The surface of the target that this binder covers is built mainly from helices, joined by several loop segments and a strand lysine. It mixes greasy side chains, small hydroxyl-bearing ones, a tyrosine and charges of both signs. The target is a bacterial type I restriction enzyme R protein N-terminal domain-containing protein, and the binder is a 73-residue minibinder. Every structure and every effect described here is computed; no binding measurement stands behind any of it.

Target sequence: MGFQDSNYSIYEKIPCFITGRLVYDTDRERIKQKLARFMVEELGYYLDDFVVDRDILIQVGGVKVKAIVDLSVVVDGKTLMILRGGPGSVVTRESGTVAAARLLETDYIVPWAVQANLFDASILDVKKKKAVAYGWDNIPTRKELISMTSQWPPPKLPEQRVPVERQILYSYDTHG

Starting binder sequence: MKKKEKKLLKHFKKVFKGFNLSELIFMQPILRKAIDRPFDGKDDPDYNKKFDETKYEILIAILKLANKQLDKF

This is the structural model for those sequences.
Amino acid sequence: MGFQDSNYSIYEKIPCFITGRLVYDTDRERIKQKLARFMVEELGYYLDDFVVDRDILIQVGGVKVKAIVDLSVVVDGKTLMILRGGPGSVVTRESGTVAAARLLETDYIVPWAVQANLFDASILDVKKKKAVAYGWDNIPTRKELISMTSQWPPPKLPEQRVPVERQILYSYDTHG
Amino acid sequence: MKKKEKKLLKHFKKVFKGFNLSELIFMQPILRKAIDRPFDGKDDPDYNKKFDETKYEILIAILKLANKQLDKF
Repeated sequence: MGFQDSNYSIYEKIPCFITGRLVYDTDRERIKQKLARFMVEELGYYLDDFVVDRDILIQVGGVKVKAIVDLSVVVDGKTLMILRGGPGSVVTRESGTVAAARLLETDYIVPWAVQANLFDASILDVKKKKAVAYGWDNIPTRKELISMTSQWPPPKLPEQRVPVERQILYSYDTHG
Repeated sequence: MKKKEKKLLKHFKKVFKGFNLSELIFMQPILRKAIDRPFDGKDDPDYNKKFDETKYEILIAILKLANKQLDKF
């Protein structure tokens, strides 16, 4: 079975755990679905805490590229954490995921980020650009996350940093 | 980490301080590619033959130095 122009998918569709909508069953989507399910079933998150597949638009040399934030955790209108998934090392993808967390909101940096694959996760302090823990079991529970973000709002990304973070994110995105 | 490896990392830290933004950005995919083995490493015929845990740890440390310098811009 080869690719066809009118059908981009070589993947079957599965229902998204969060939204119920059909999504392509890619390696990245499988990691996202497993992560969301784990967080809801084991870590005390609600389905309504999540926004899926938010876009960050990056313009590089007249070309617009779309970076995807797989999961955003929103509590009381505040984006407390993002999560990105993909095959490959979580360590090598920390910088790109921090860049996404720094760029997602216009008025503040998202304070926490997670980069995950099927076997590991890097839990990231976005302000410090530092992993504070590794492992799916170290993803904060809902209660822990709220406690970890008691100081609100986080600082806004300085204007001069915006193009730098865009270049970082572009360099780590799959089409960069 | 051995004394020789710490000396190597100090040299990379000094080198990266001399890099401009463009150079540090271009280093990101190069270092990522050098560190990342295929996700399906069991299917890569070179996976186990070329794996060197010490080299892997050093390359990650170099990446972290480059990232720290990049965040200063």

In the starting model, two binder helices make most of the contacts. From helix 2, Leu21 rests against target Val164, Ile25 against Gln167 and Ile168, and Ile35 against Thr92. Arg32 lies over Thr92 and Tyr172, while Asp36 pairs with Arg93. From helix 3, Ile60 meets Val91, Leu70 meets Ile168, and Asp71 pairs with Arg102 and Arg161. This design is the first parent.

The first mutant carries p.Phe39Thr in helix 2 and p.Leu70Asp in helix 3, and it is less likely to bind, by the model. Phe39 has no steady target contact in the parent, whereas Leu70 covers Ile168 and its backbone hydrogen-bonds to Arg161. Neither new side chain is placed reliably. A charged aspartate probably suits greasy Ile168 poorly, but the edits are not separated. The parent stays.

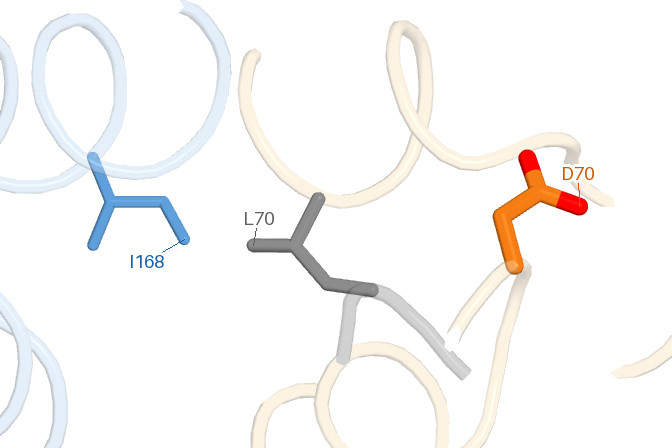
Binder edit p.Leu70Asp near target Ile168, laid onto the parent's pose, with the old side chain gray, the new one orange and the target blue. Dashes in these pictures mark polar contacts in a single prediction; the text counts only contacts that most of the models share.

The next mutant has one edit, p.Leu21Tyr in helix 2, and its modelled interaction gets weaker. Leu21 sits against target Val164; the model gives Tyr21 no dependable position. Tyrosine is larger and more polar, which may be a poor match for a spot that leucine fills. The parent is kept.

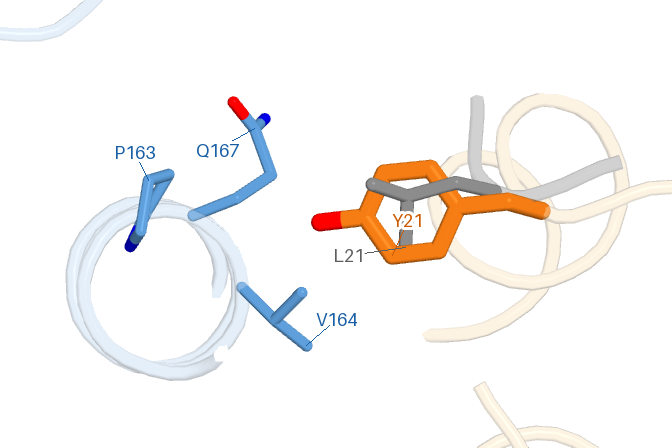
Binder edit p.Leu21Tyr beside target Pro163, Val164 and Gln167.

At the end of helix 3 and just beyond it, a mutant combines p.Asp71Gln and p.Phe73Leu; it ranks lower than the parent and is dropped. Asp71 forms salt bridges with target Arg102 and Arg161 and lies along Lys129, though Glu165 is a nearby like charge. Phe73 contributes a backbone hydrogen bond to Arg161. Neutral glutamine cannot form those salt bridges, a likely part of the loss, but the share due to residue 73 is unknown.

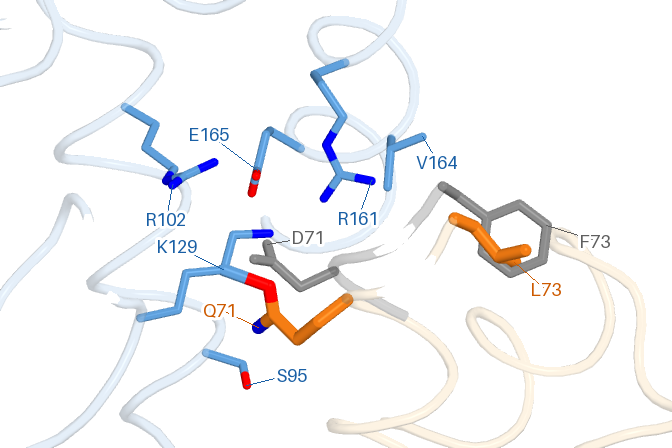
Binder edits p.Asp71Gln and p.Phe73Leu among target Arg102, Lys129, Arg161 and Glu165.

Another mutant pairs p.Gln28Asn in helix 2 with p.Leu70Phe in helix 3, and the model predicts that this weakens binding. Gln28 hydrogen-bonds to target Tyr172, and Leu70 again covers Ile168. Neither replacement has a trustworthy pose. The shorter asparagine may fall short of Tyr172, or the larger phenylalanine may crowd its site; this pair cannot tell which. The parent remains.

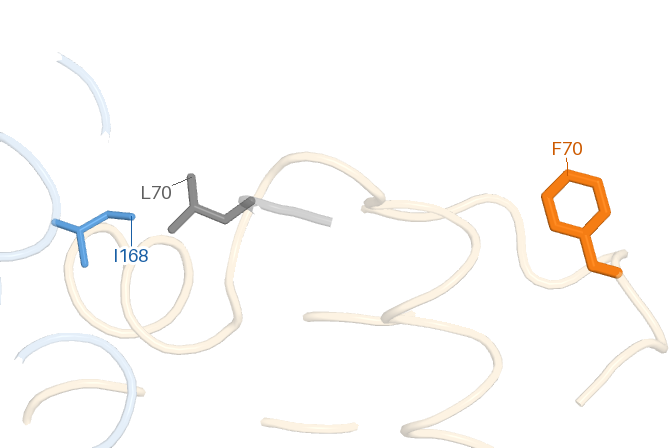
Binder edit p.Leu70Phe near target Ile168, laid onto the parent's pose.

The mutant p.Leu70Trp tests that helix 3 position alone, and it too is predicted to bind less well than the parent, which is retained. The leucine's contact with target Ile168 gives way to a tryptophan the model cannot place with confidence. Tryptophan is greasy but far bulkier than leucine, so size is the probable difficulty.

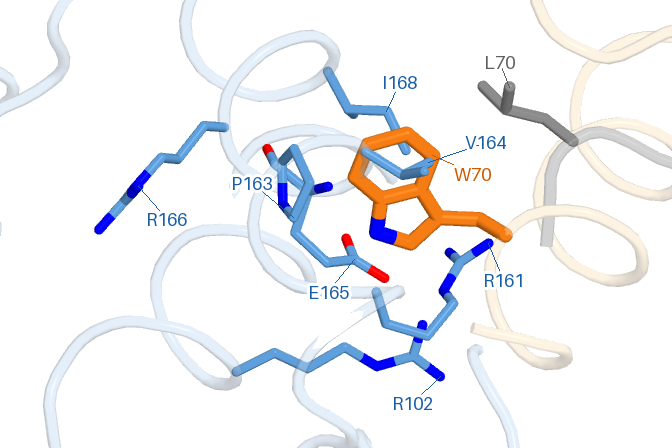
Binder edit p.Leu70Trp near target Arg161, Val164, Glu165 and Ile168, laid onto the parent's pose.

Also in helix 3, the mutant p.Lys64Trp is less likely to bind, by the model, and is not carried forward. Lys64 makes only glancing contact with target Val91 and Tyr134, and Trp64 has no clear placement. The edit swaps a flexible positive charge for a bulky aromatic ring, but the contacts do not show why that costs anything.

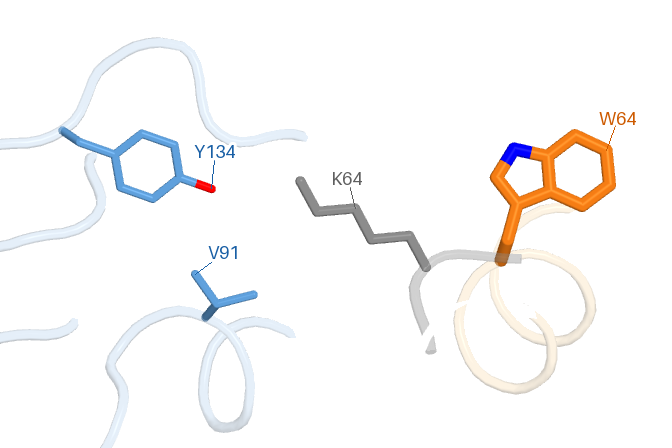
Binder edit p.Lys64Trp near target Val91 and Tyr134, laid onto the parent's pose.

In the middle of helix 2, the mutant p.Ile25Gln has a weaker modelled interaction, so the parent stands. Ile25 lies against target Gln167 and Ile168, while Gln25 settles nowhere the model trusts. Putting a polar side chain in place of a greasy one probably sacrifices the match to Ile168.

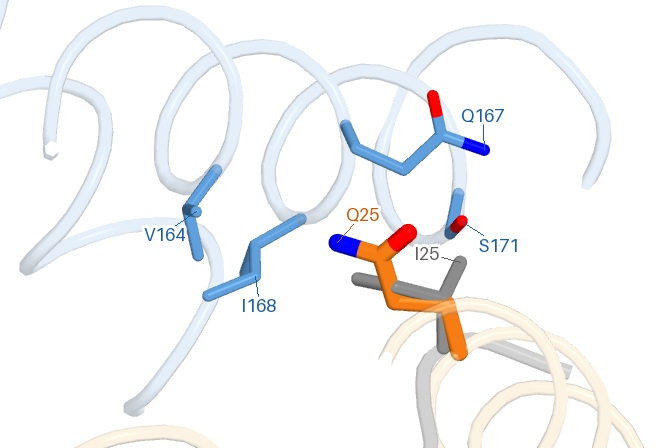
Binder edit p.Ile25Gln near target Val164, Gln167, Ile168 and Ser171.

Back in helix 3, the mutant p.Asn67Glu ranks higher and becomes the new parent. Asn67 merely grazes target Ser95 and Lys129; Glu67 lies against Ser95 and hydrogen-bonds to Tyr172. Nearby, binder Lys64 now forms a salt bridge with target Glu94. The longer glutamate side chain probably helps it reach Tyr172.

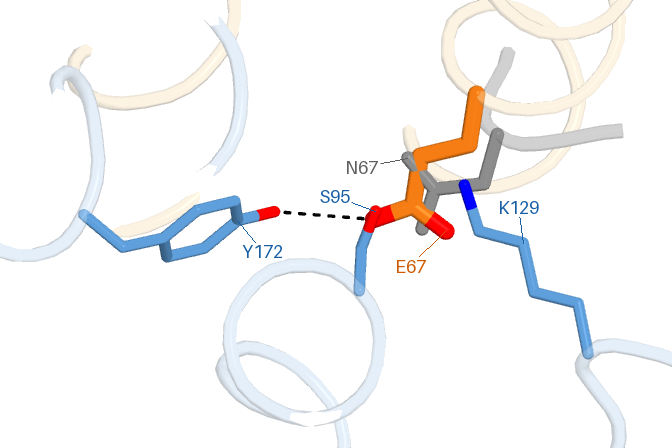
Binder edit p.Asn67Glu near target Ser95, Lys129 and Tyr172.

On this new parent, a mutant joins p.Leu21Tyr to p.Arg32Asn, both in helix 2, and is predicted to weaken binding by a large margin. Arg32 lies over target Thr92 and Tyr172 and hydrogen-bonds to the backbone of Ser171, despite the like charge of Arg93. Neither new side chain has a firm pose. Asparagine is shorter and uncharged, so it probably cannot replace arginine's broad contact, though Tyr21 may share the blame. The parent is unchanged.

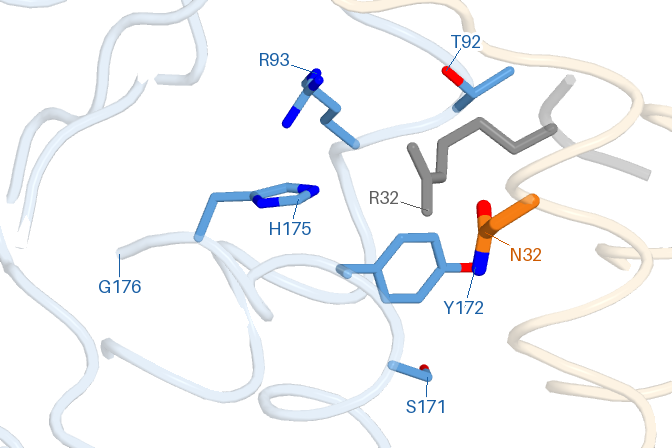
Binder edit p.Arg32Asn near target Thr92, Arg93, Ser171 and Tyr172.

A further helix 2 mutant, p.Arg32Asp with p.Phe39Leu, ranks much lower and is set aside. It removes the same Arg32 contacts, while Phe39 only brushes target Ser89 in this parent. The new positions are again uncertain. Aspartate is short as well as opposite in charge, so lost reach is a plausible cause, but the pair does not isolate it.

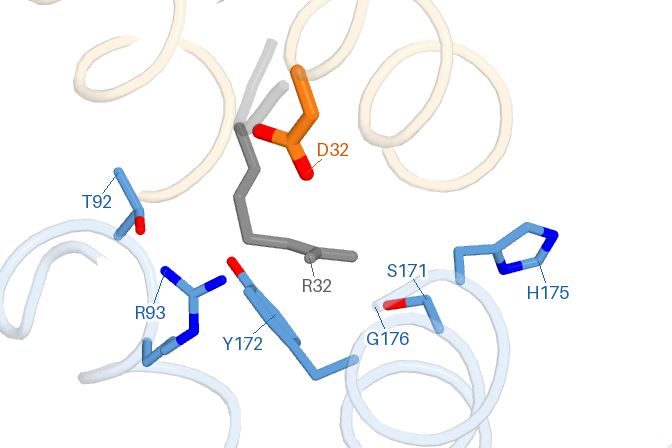
Binder edit p.Arg32Asp near target Thr92, Arg93, Ser171 and Tyr172, laid onto the parent's pose.

Two more helix 2 edits, p.Ile25Leu and p.Asp36Asn, make a mutant whose modelled interaction gets much stronger, and it becomes the parent. Leu25 keeps the contacts with target Gln167 and Ile168. Asn36 gives up the salt bridge with Arg93, keeps its hydrogen bond to Thr92 and adds one to the backbone of Ser89. Binder Gln28 now hydrogen-bonds to Ser171, and Arg32 shifts its backbone-directed bond from Ser171 to Thr92. Neutral, polar asparagine seems well suited to this hydrogen-bonding site, but the gain belongs to the pair.

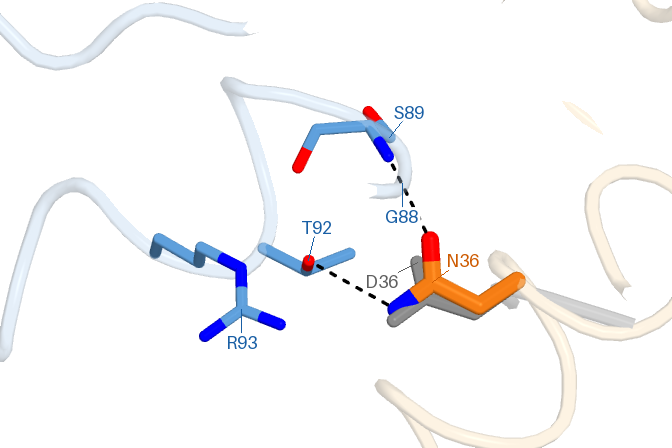
Binder edit p.Asp36Asn near target Gly88, Ser89, Thr92 and Arg93.

The mutant with p.Pro45Thr in a loop and p.Lys72Gln near the end of helix 3 is far less likely to bind, by the model, and the parent is kept. Pro45 has no steady target contact and Lys72 only skims Arg161, so the contacts do not explain so large a drop.

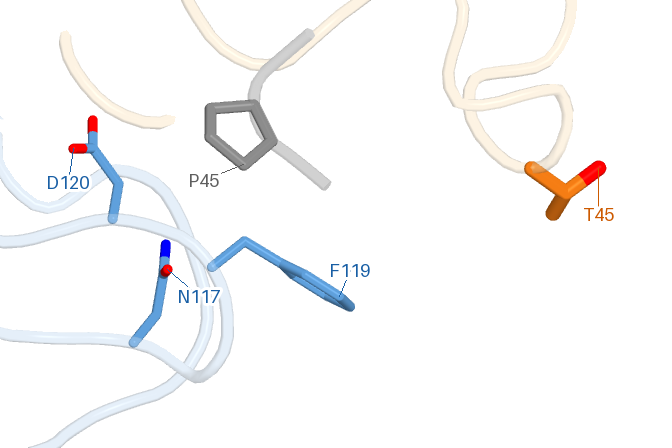
Binder edit p.Pro45Thr near target Asn117, Phe119 and Asp120, laid onto the parent's pose.

With p.Asp46Ser in the loop and p.Leu70Ile in helix 3, the mutant is predicted to strengthen binding and replaces the parent. Residue 46 has no steady contact before or after. Ile70 still covers target Ile168, though the backbone bond to Arg161 is gone. Elsewhere, the backbones of binder Lys42 and Asp43 gain hydrogen bonds to Gly88 and Asn117. Isoleucine is greasy and close to leucine in size, which probably lets it keep the site; the gain itself cannot be assigned to either edit.

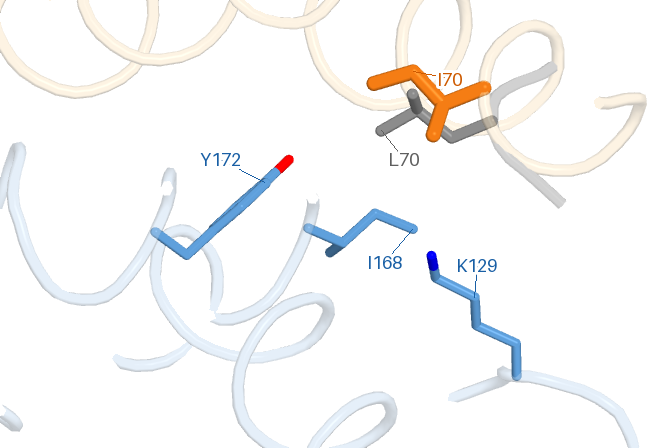
Binder edit p.Leu70Ile near target Lys129, Ile168 and Tyr172.

Next, p.Ile35Tyr in helix 2 and p.Lys72Leu in helix 3 give a mutant that ranks far lower, leaving the parent in place. Ile35 rests on target Thr92, and Lys72 barely meets Arg161; neither replacement is confidently positioned. Tyrosine may be too large beside Thr92, but the effect of residue 72 is not separated.

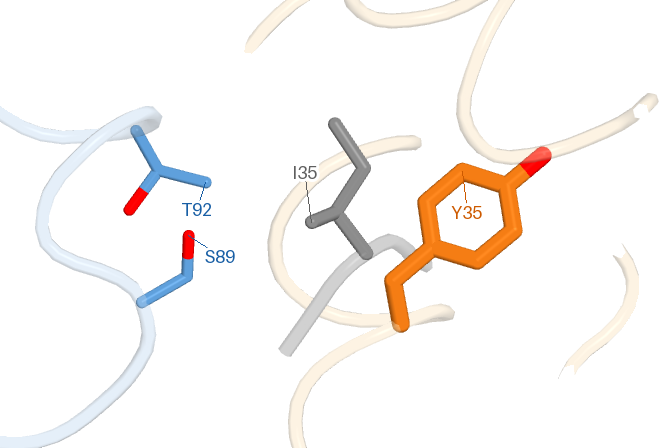
Binder edit p.Ile35Tyr near target Ser89 and Thr92, laid onto the parent's pose.

The helix 2 mutant p.Pro29Gly leaves predicted binding essentially unchanged, so the parent is retained. Pro29 lies against target His175, which Gly29 touches only lightly. Meanwhile, binder Arg32 gains contacts with His175 and Gly176, and these may offset the smaller side chain.

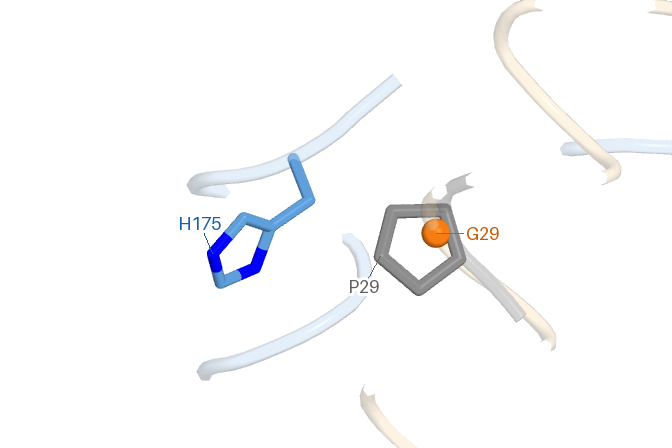
Binder edit p.Pro29Gly near target His175.

The best design overall is therefore the parent carrying p.Ile25Leu, p.Asp36Asn, p.Asp46Ser, p.Asn67Glu and p.Leu70Ile, and it ranks far above the starting design.

Final binder sequence: MKKKEKKLLKHFKKVFKGFNLSELLFMQPILRKAINRPFDGKDDPSYNKKFDETKYEILIAILKLAEKQIDKF

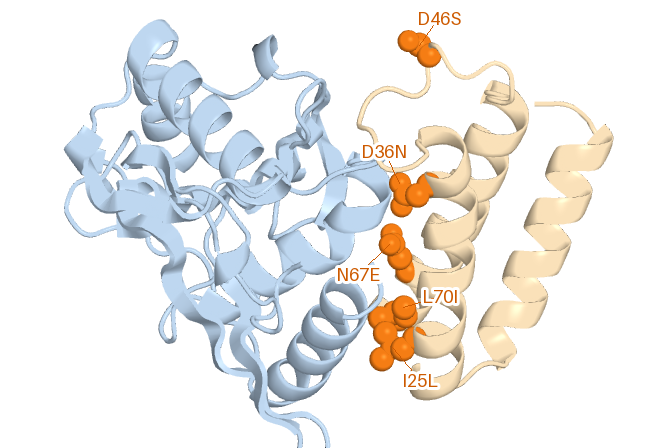
The whole final complex, with the target pale blue, the binder pale orange and the side chains that differ from the start shown as orange spheres.

What this target wants, as far as the predictions go, is a greasy stripe framed by well-placed polar groups. They favor leucine at binder position 21, facing Val164, and leucine at 25, facing Gln167 and Ile168; tyrosine at 21 and glutamine at 25 each rank lower alone. Position 70, against Ile168, favors a mid-sized aliphatic side chain: tryptophan alone does worse, as do the pairs containing phenylalanine or aspartate. Isoleucine at 35 looks worth keeping beside Thr92, although tyrosine was tried only with a second edit.

Among the polar positions, glutamate at 67 has the clearest support, since that edit ranks higher by itself and meets Ser95 and Tyr172. Lysine at 64 can pair with Glu94, and tryptophan there is disfavored. Arginine at 32 appears valuable for its reach over Thr92 and Tyr172, since both pairs that shorten it fall far. Asparagine at 36 is promising beside Ser89 and Thr92, and an acid at 71 suits the surrounding positive charges, but both lessons come from paired edits. Position 29 seems tolerant. The predictions advise against oversized aromatics or polar groups in the greasy stripe, and suggest caution at Pro45 and Lys72, where slight contacts accompany large, unexplained losses.